Engineer: The target is an oxidoreductase N-terminal domain-containing protein from Flavobacteriales, possibly just one domain of it: MEINNKTVRLVQLPKAYPSREMWMMSEENFDLQLKENEFIVKNEFIFLDDRTLEHLNKESSKILNKVMFAITFGRVLESKNVNYVKNDVVIGNGGVQDYCITNEKIFNKVDNNSYLLDEDECHEGIHNFHNILMKLYDDKKKGKLVLKI

The starting design is a 67-residue minibinder: MTDEELAEAIANNPELQAQFREATKDAFEVKDSYTKEDILDALDFMKRSGLSGFRDELLEAVEKVVQ

Predicted complex (target, then binder):
Amino acid sequence: MEINNKTVRLVQLPKAYPSREMWMMSEENFDLQLKENEFIVKNEFIFLDDRTLEHLNKESSKILNKVMFAITFGRVLESKNVNYVKNDVVIGNGGVQDYCITNEKIFNKVDNNSYLLDEDECHEGIHNFHNILMKLYDDKKKGKLVLKI
Amino acid sequence: MTDEELAEAIANNPELQAQFREATKDAFEVKDSYTKEDILDALDFMKRSGLSGFRDELLEAVEKVVQ
């Protein structure tokens, strides 16, 4: 199965104030290859919160060229893990990307059918990453800041 | 540097072992010592998971230690 995955990576060291040149948005095609105990998650919501800022600011030289950290909510697309089946709802460090090949140390099953509240600020598409991250820097959020995929 | 060369360098250096352990602790079993095969498996996972940027971080760490 061929997967087209959009990602956001940090490509310049953080300065005092973020700029668009810090991020590289890329689109990568690959044939899905799952090893034993792995599964792939299709991210539905990407949460940009203080944990994302902590990862960005904590160790600047060690985060260069990484997919930006984010807790994500999504569904299992395919699995080689006996404990995870297609359409299982999961949450974990999926990063700022459309799909994540992962395992049970990173993602956990959830039984919560409703994850967004009315006050949560939801924006469509990974391309909104910079604008939404700036709301975290400027401390202007009211609820969770969410990229809907 | 190839993934084979990178894995060999990390396998043979305790300081690089510690950096590898920290970089991979949330995704893989934490061990006192990693074999070359363990490190190659992790590099492959990073590539397939969309985390190819971790390879560059590990390469930088190897270059700093080797001088």

Where do they meet?

Analyst: Mostly along the binder's third helix. Its F45 rests against the target's E38, I101, T102 and I106, while its D44 and R48 form salt bridges with the target's K35 and E38, respectively. Binder residues A27, S49 and G50 make backbone hydrogen bonds to the target's N103, Q97 and R9, in that order. From the fourth helix, F54 lies against the target's K66 and E57 against its K62. All structures and outcomes here come from computation, not from experimental measurement.

Engineer: The first trial combines E57K and E60R in the binder's fourth helix. What happens?

Analyst: Predicted binding is weaker, so the starting sequence remains the working design. E57 touches the target's K62, whereas E60 has no consistent contact. The variant cannot be placed reliably on the target. Two new positive charges near a lysine may be repelled, but neither mutation is tested alone.

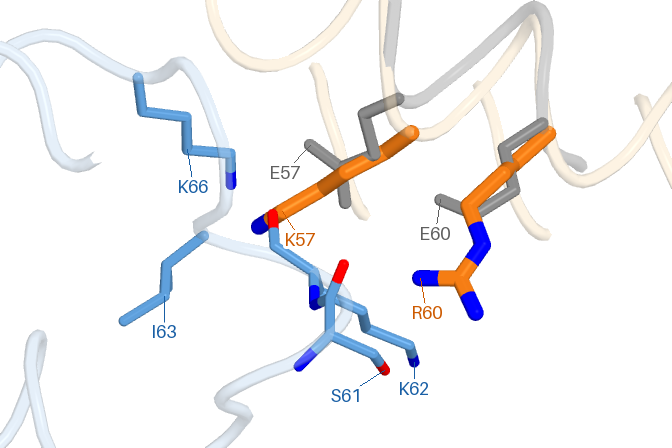
E57K and E60R laid onto the earlier pose near the target's K62 and K66, with old side chains gray, new ones orange and target residues blue. These views use one predicted model apiece and draw its polar contacts as dashes; the text goes by what most predictions agree on, which may be fewer bonds.

Engineer: What about S49V with E57D?

Analyst: That gives a large predicted loss, and the pair is dropped. S49 bonds through its backbone to the target's Q97, and the variant has no dependable pose. Valine replaces a small polar side chain with a branched, greasy one, while aspartate shortens the reach toward the target's K62. Either could be responsible.

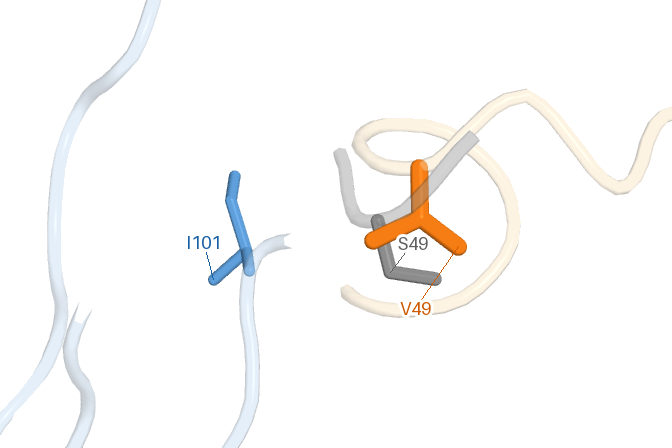
S49V beside the target's I101.

Engineer: And S52G, in the loop after the third helix?

Analyst: It comes out ahead in the prediction and becomes the working design. The serine only grazes the target's R9, and glycine has no lasting contact. Nearby, however, the binder's G50 gains a backbone-to-backbone hydrogen bond with the target's V67. Glycine's flexibility may let the loop settle against that strand.

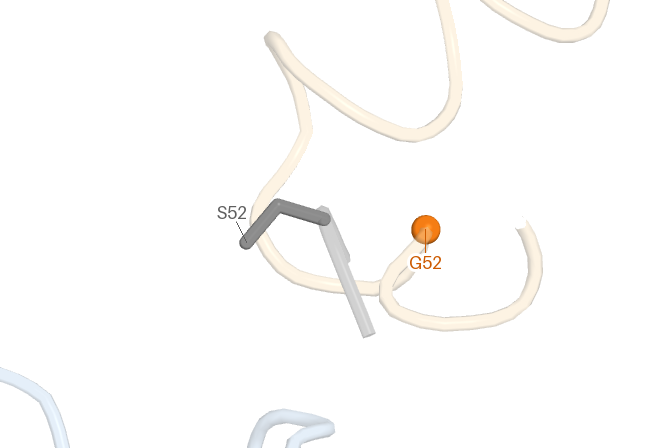
S52G, with the old binder laid onto the new pose and no target residue close enough to draw.

Engineer: How does F45Y fare?

Analyst: It is predicted to be very harmful, so phenylalanine stays. The ring normally sits among the target's E38, I101, T102 and I106, and with tyrosine no reliable pose emerges. Only a hydroxyl is added, which suggests a close-fitting site with little tolerance for a change of shape or polarity.

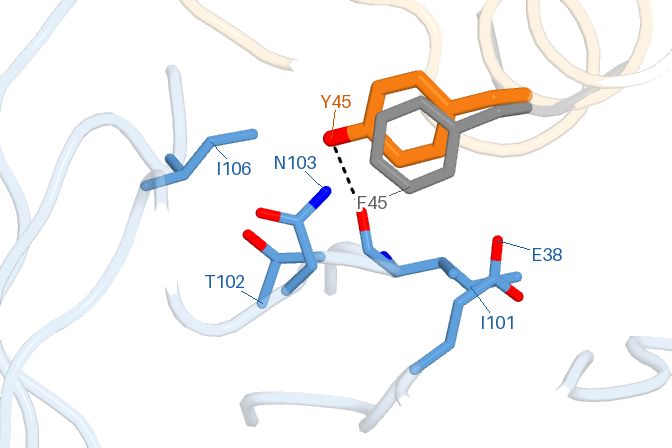
F45Y among the target's E38, I101, T102, N103 and I106.

Engineer: What does T24V do in the second helix?

Analyst: It is predicted to be harmless but no help, and is not kept. Neither threonine nor the similarly shaped valine holds a contact with the target.

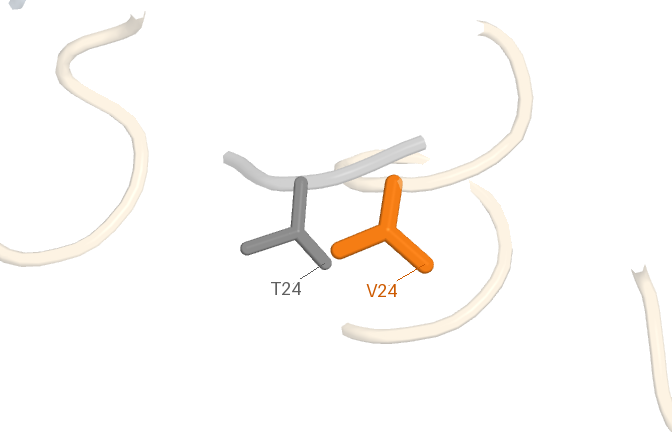
T24V, with no target residue close enough to draw.

Engineer: R48K keeps the positive charge. How does it compare?

Analyst: Predicted binding is much weaker, and arginine stays. R48 pairs with the target's E38, hydrogen-bonds to the backbone of its Q33, and lies along its K35 despite their like charges. The lysine variant has no trustworthy pose. Arginine's broad guanidinium group can serve several partners at once, which lysine's single amine probably cannot match here.

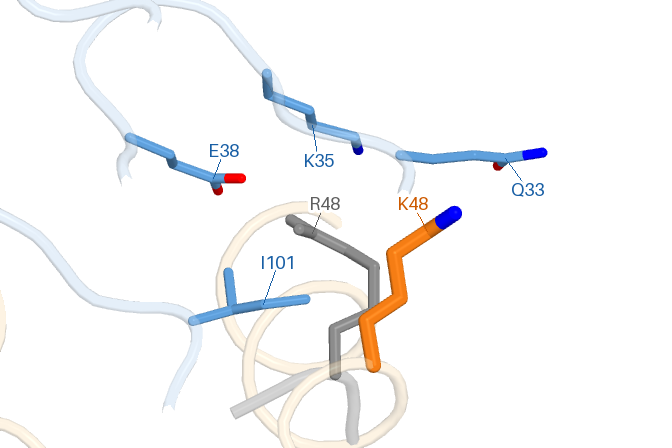
R48K laid onto the earlier pose near the target's Q33, K35, E38 and I101.

Engineer: What about F45T together with G50D?

Analyst: The pair falls far behind in the prediction and is discarded. Threonine removes the ring that rests on the target's I101 and I106, and aspartate puts a charge where G50 bonds to the target's V67. With the resulting pose uncertain and two mutations at once, the blame cannot be assigned.

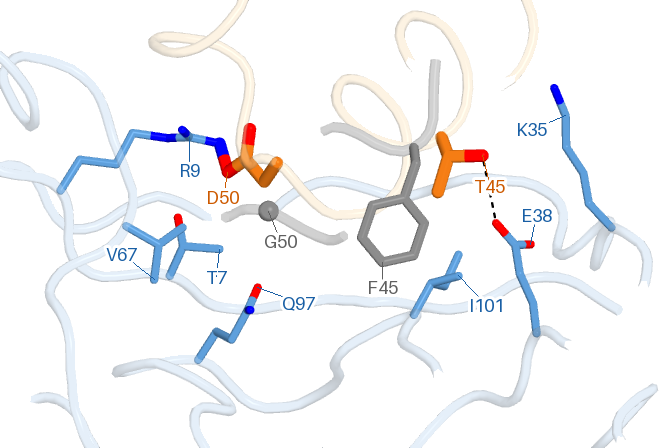
F45T and G50D near the target's R9, E38, V67, Q97 and I101.

Engineer: And F45V with L51M?

Analyst: It is a large predicted loss, again without a reliable pose, and neither is kept. L51 only brushes the target's N93, whereas F45 is central. Valine is hydrophobic but probably too small to replace the ring, although methionine could also contribute to the loss.

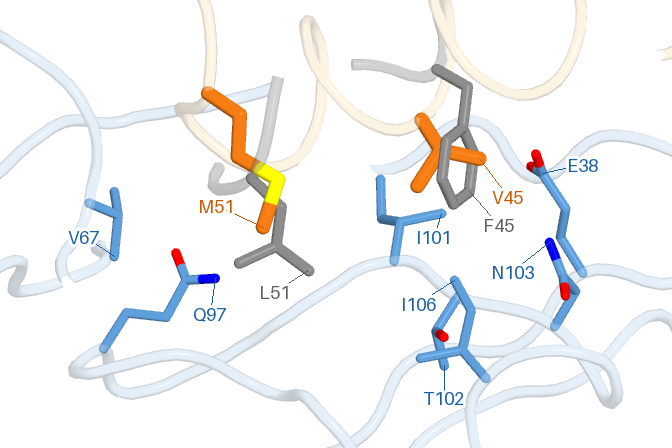
F45V and L51M near the target's E38, V67, Q97, I101 and I106.

Engineer: What does L51I do?

Analyst: The prediction is essentially unchanged, so leucine remains. Isoleucine goes beyond leucine's light touch and settles against the target's V67 and N93, but added contact need not bring a predicted gain.

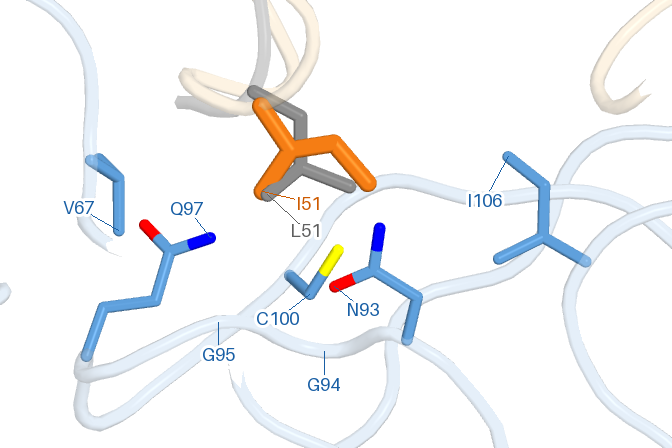
L51I near the target's V67, N93, Q97, C100 and I106.

Engineer: Next door, what about G50N?

Analyst: Predicted binding is stronger, and N50 joins G52 in the working design. Glycine offers a backbone bond to the target's V67. Asparagine instead rests against V67 and hydrogen-bonds to the target's R9 and Q97. Its neutral amide can both donate and accept hydrogen bonds, which plausibly suits this polar patch.

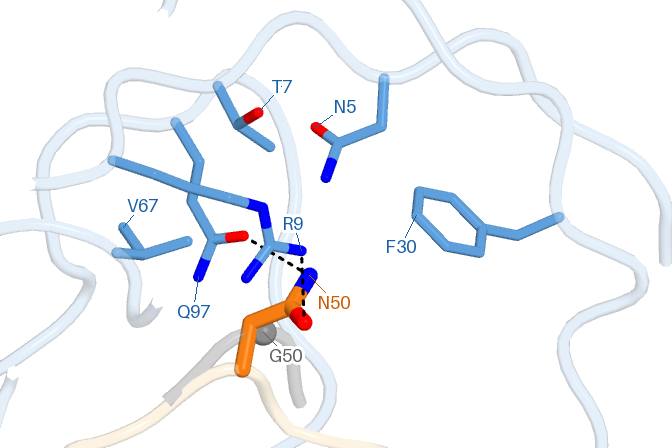
G50N near the target's R9, V67 and Q97.

Engineer: How does D56S do in the fourth helix?

Analyst: It is neutral in the prediction and is not adopted. Aspartate and serine both just skim the target's K62, so the short acid's charge seems to contribute little.

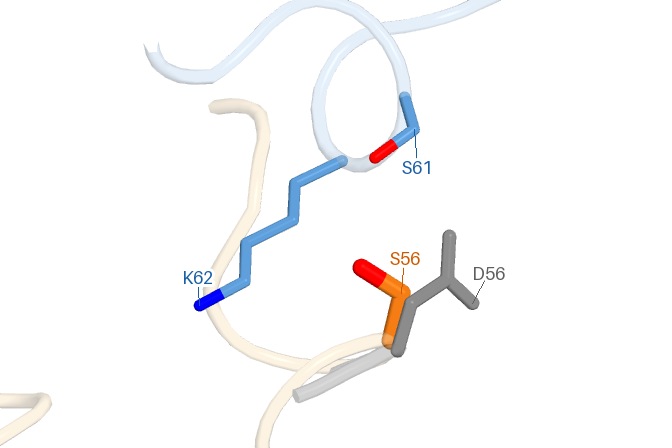
D56S beside the target's S61 and K62.

Engineer: And D56E with V66L, both in that helix?

Analyst: Together they bring a predicted gain, and both are carried forward. Where aspartate hardly reaches the target's K62, glutamate lies against it and forms a salt bridge with the target's K66, though the binder's E57 loses its contact with K62. The binder's position 66 has no stable contact as valine or leucine. Glutamate's extra reach is a plausible explanation, but this trial does not isolate it.

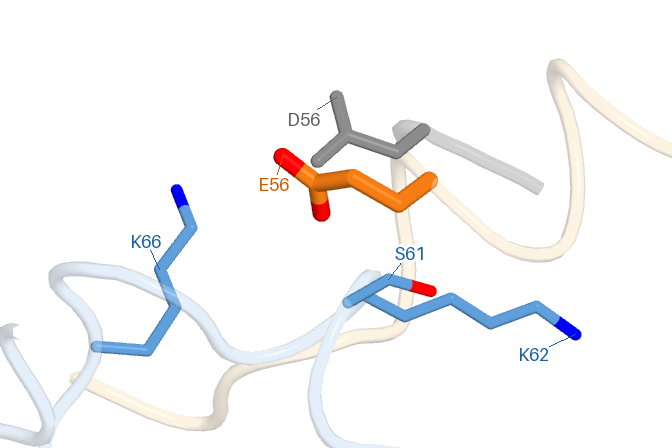
D56E near the target's S61, K62 and K66.

Engineer: What about Q19A with T24V?

Analyst: Predicted binding stays about level, and the working design is unchanged. Neither of these second-helix positions engages the target steadily, before or after.

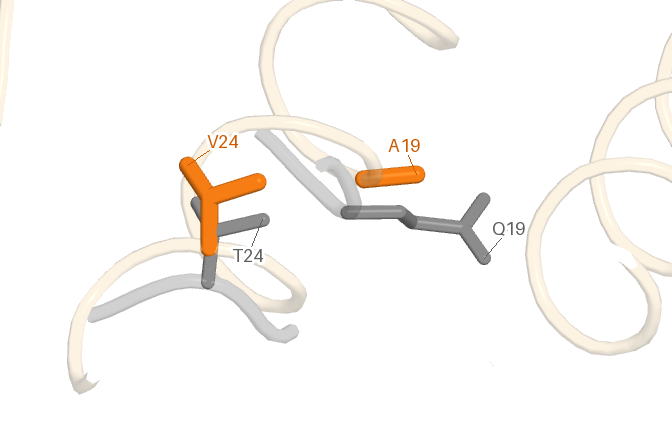
Q19A and T24V, with no target residue close enough to draw.

Engineer: How does L51I fare on the present working design?

Analyst: This time it comes out behind in the prediction and is set aside. Leucine lightly touches the target's N93 and I106, and isoleucine only adds a slight touch on its Q97. Elsewhere, a salt bridge that the working design has between the binder's E60 and the target's K62 disappears. The same mutation was neutral earlier, so its effect appears to depend on the rest of the binder.

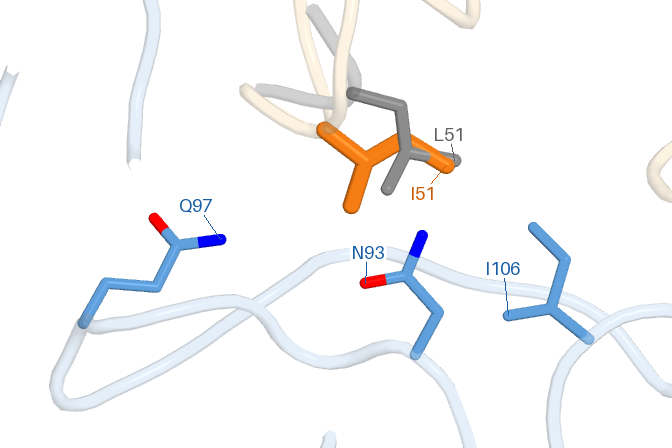
L51I near the target's N93, Q97 and I106.

Engineer: What happens with A18K and D38E, in the binder's second and third helices?

Analyst: They are predicted to be harmful and are not kept. Neither position has a persistent target contact in either form. The binder's E60 loses its bridge to the target's K62, but the contacts do not explain how these mutations would cause that.

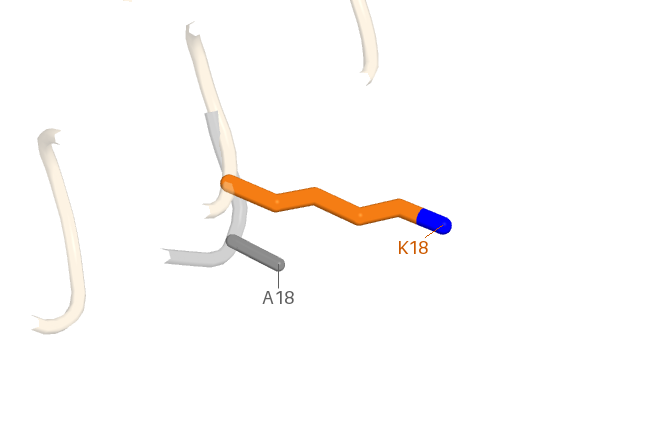
A18K, with no target residue close enough to draw.

Engineer: And A27Y, in the loop before the third helix?

Analyst: The result is a predicted loss, so alanine stays. Both residues make the backbone bond to the target's N103 and touch its I106. Elsewhere, the binder's L51 gains contact with the target's C100, and E57 gains contact and a salt bridge with the target's K62. But the binder's E56 no longer rests on that lysine, and E60 loses its bridge to it. The bulky ring may shift the binder into a less favorable fit.

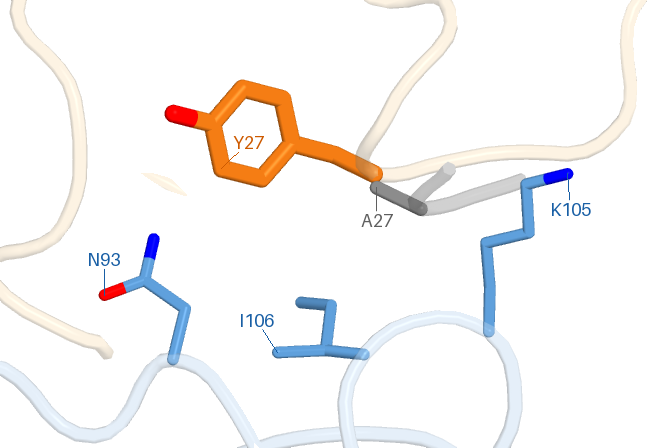
A27Y near the target's N93, K105 and I106.

Engineer: Which design is best overall?

Analyst: The one carrying G50N, S52G, D56E and V66L. Its predicted binding is far stronger than the starting design's, and its interface is modelled with confidence. Its sequence is: MTDEELAEAIANNPELQAQFREATKDAFEVKDSYTKEDILDALDFMKRSNLGGFREELLEAVEKVLQ

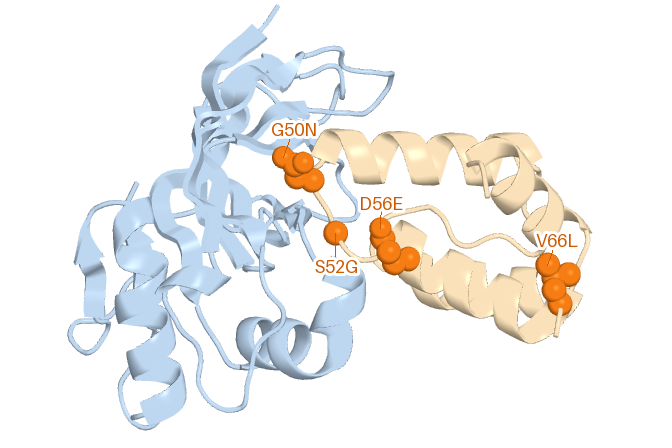
The whole final complex, with the target pale blue, the binder pale orange and the side chains that differ from the start as orange spheres.

Engineer: So what does this target want from a binder?

Analyst: The predictions favor phenylalanine at binder position 45, against the target's I101, T102 and I106, and arginine at 48, reaching its E38 and Q33. Even the conservative F45Y and R48K bring large predicted losses. Around these, the best design keeps D44 paired with the target's K35, a small A27 by its N103 and I106, and S49 hydrogen-bonded to its Q97 and I101.

In the binder's loop, the predictions favor asparagine at 50 for the target's R9, Q97 and V67, leucine at 51 and a flexible glycine at 52. In the fourth helix they favor long acidic side chains, with E56 and E60 meeting the target's K66 and K62, though neither acid's benefit is isolated. They argue against making 57 and 60 both positive, adding a bulky ring at 27, or assuming that a position away from the target can always be changed freely.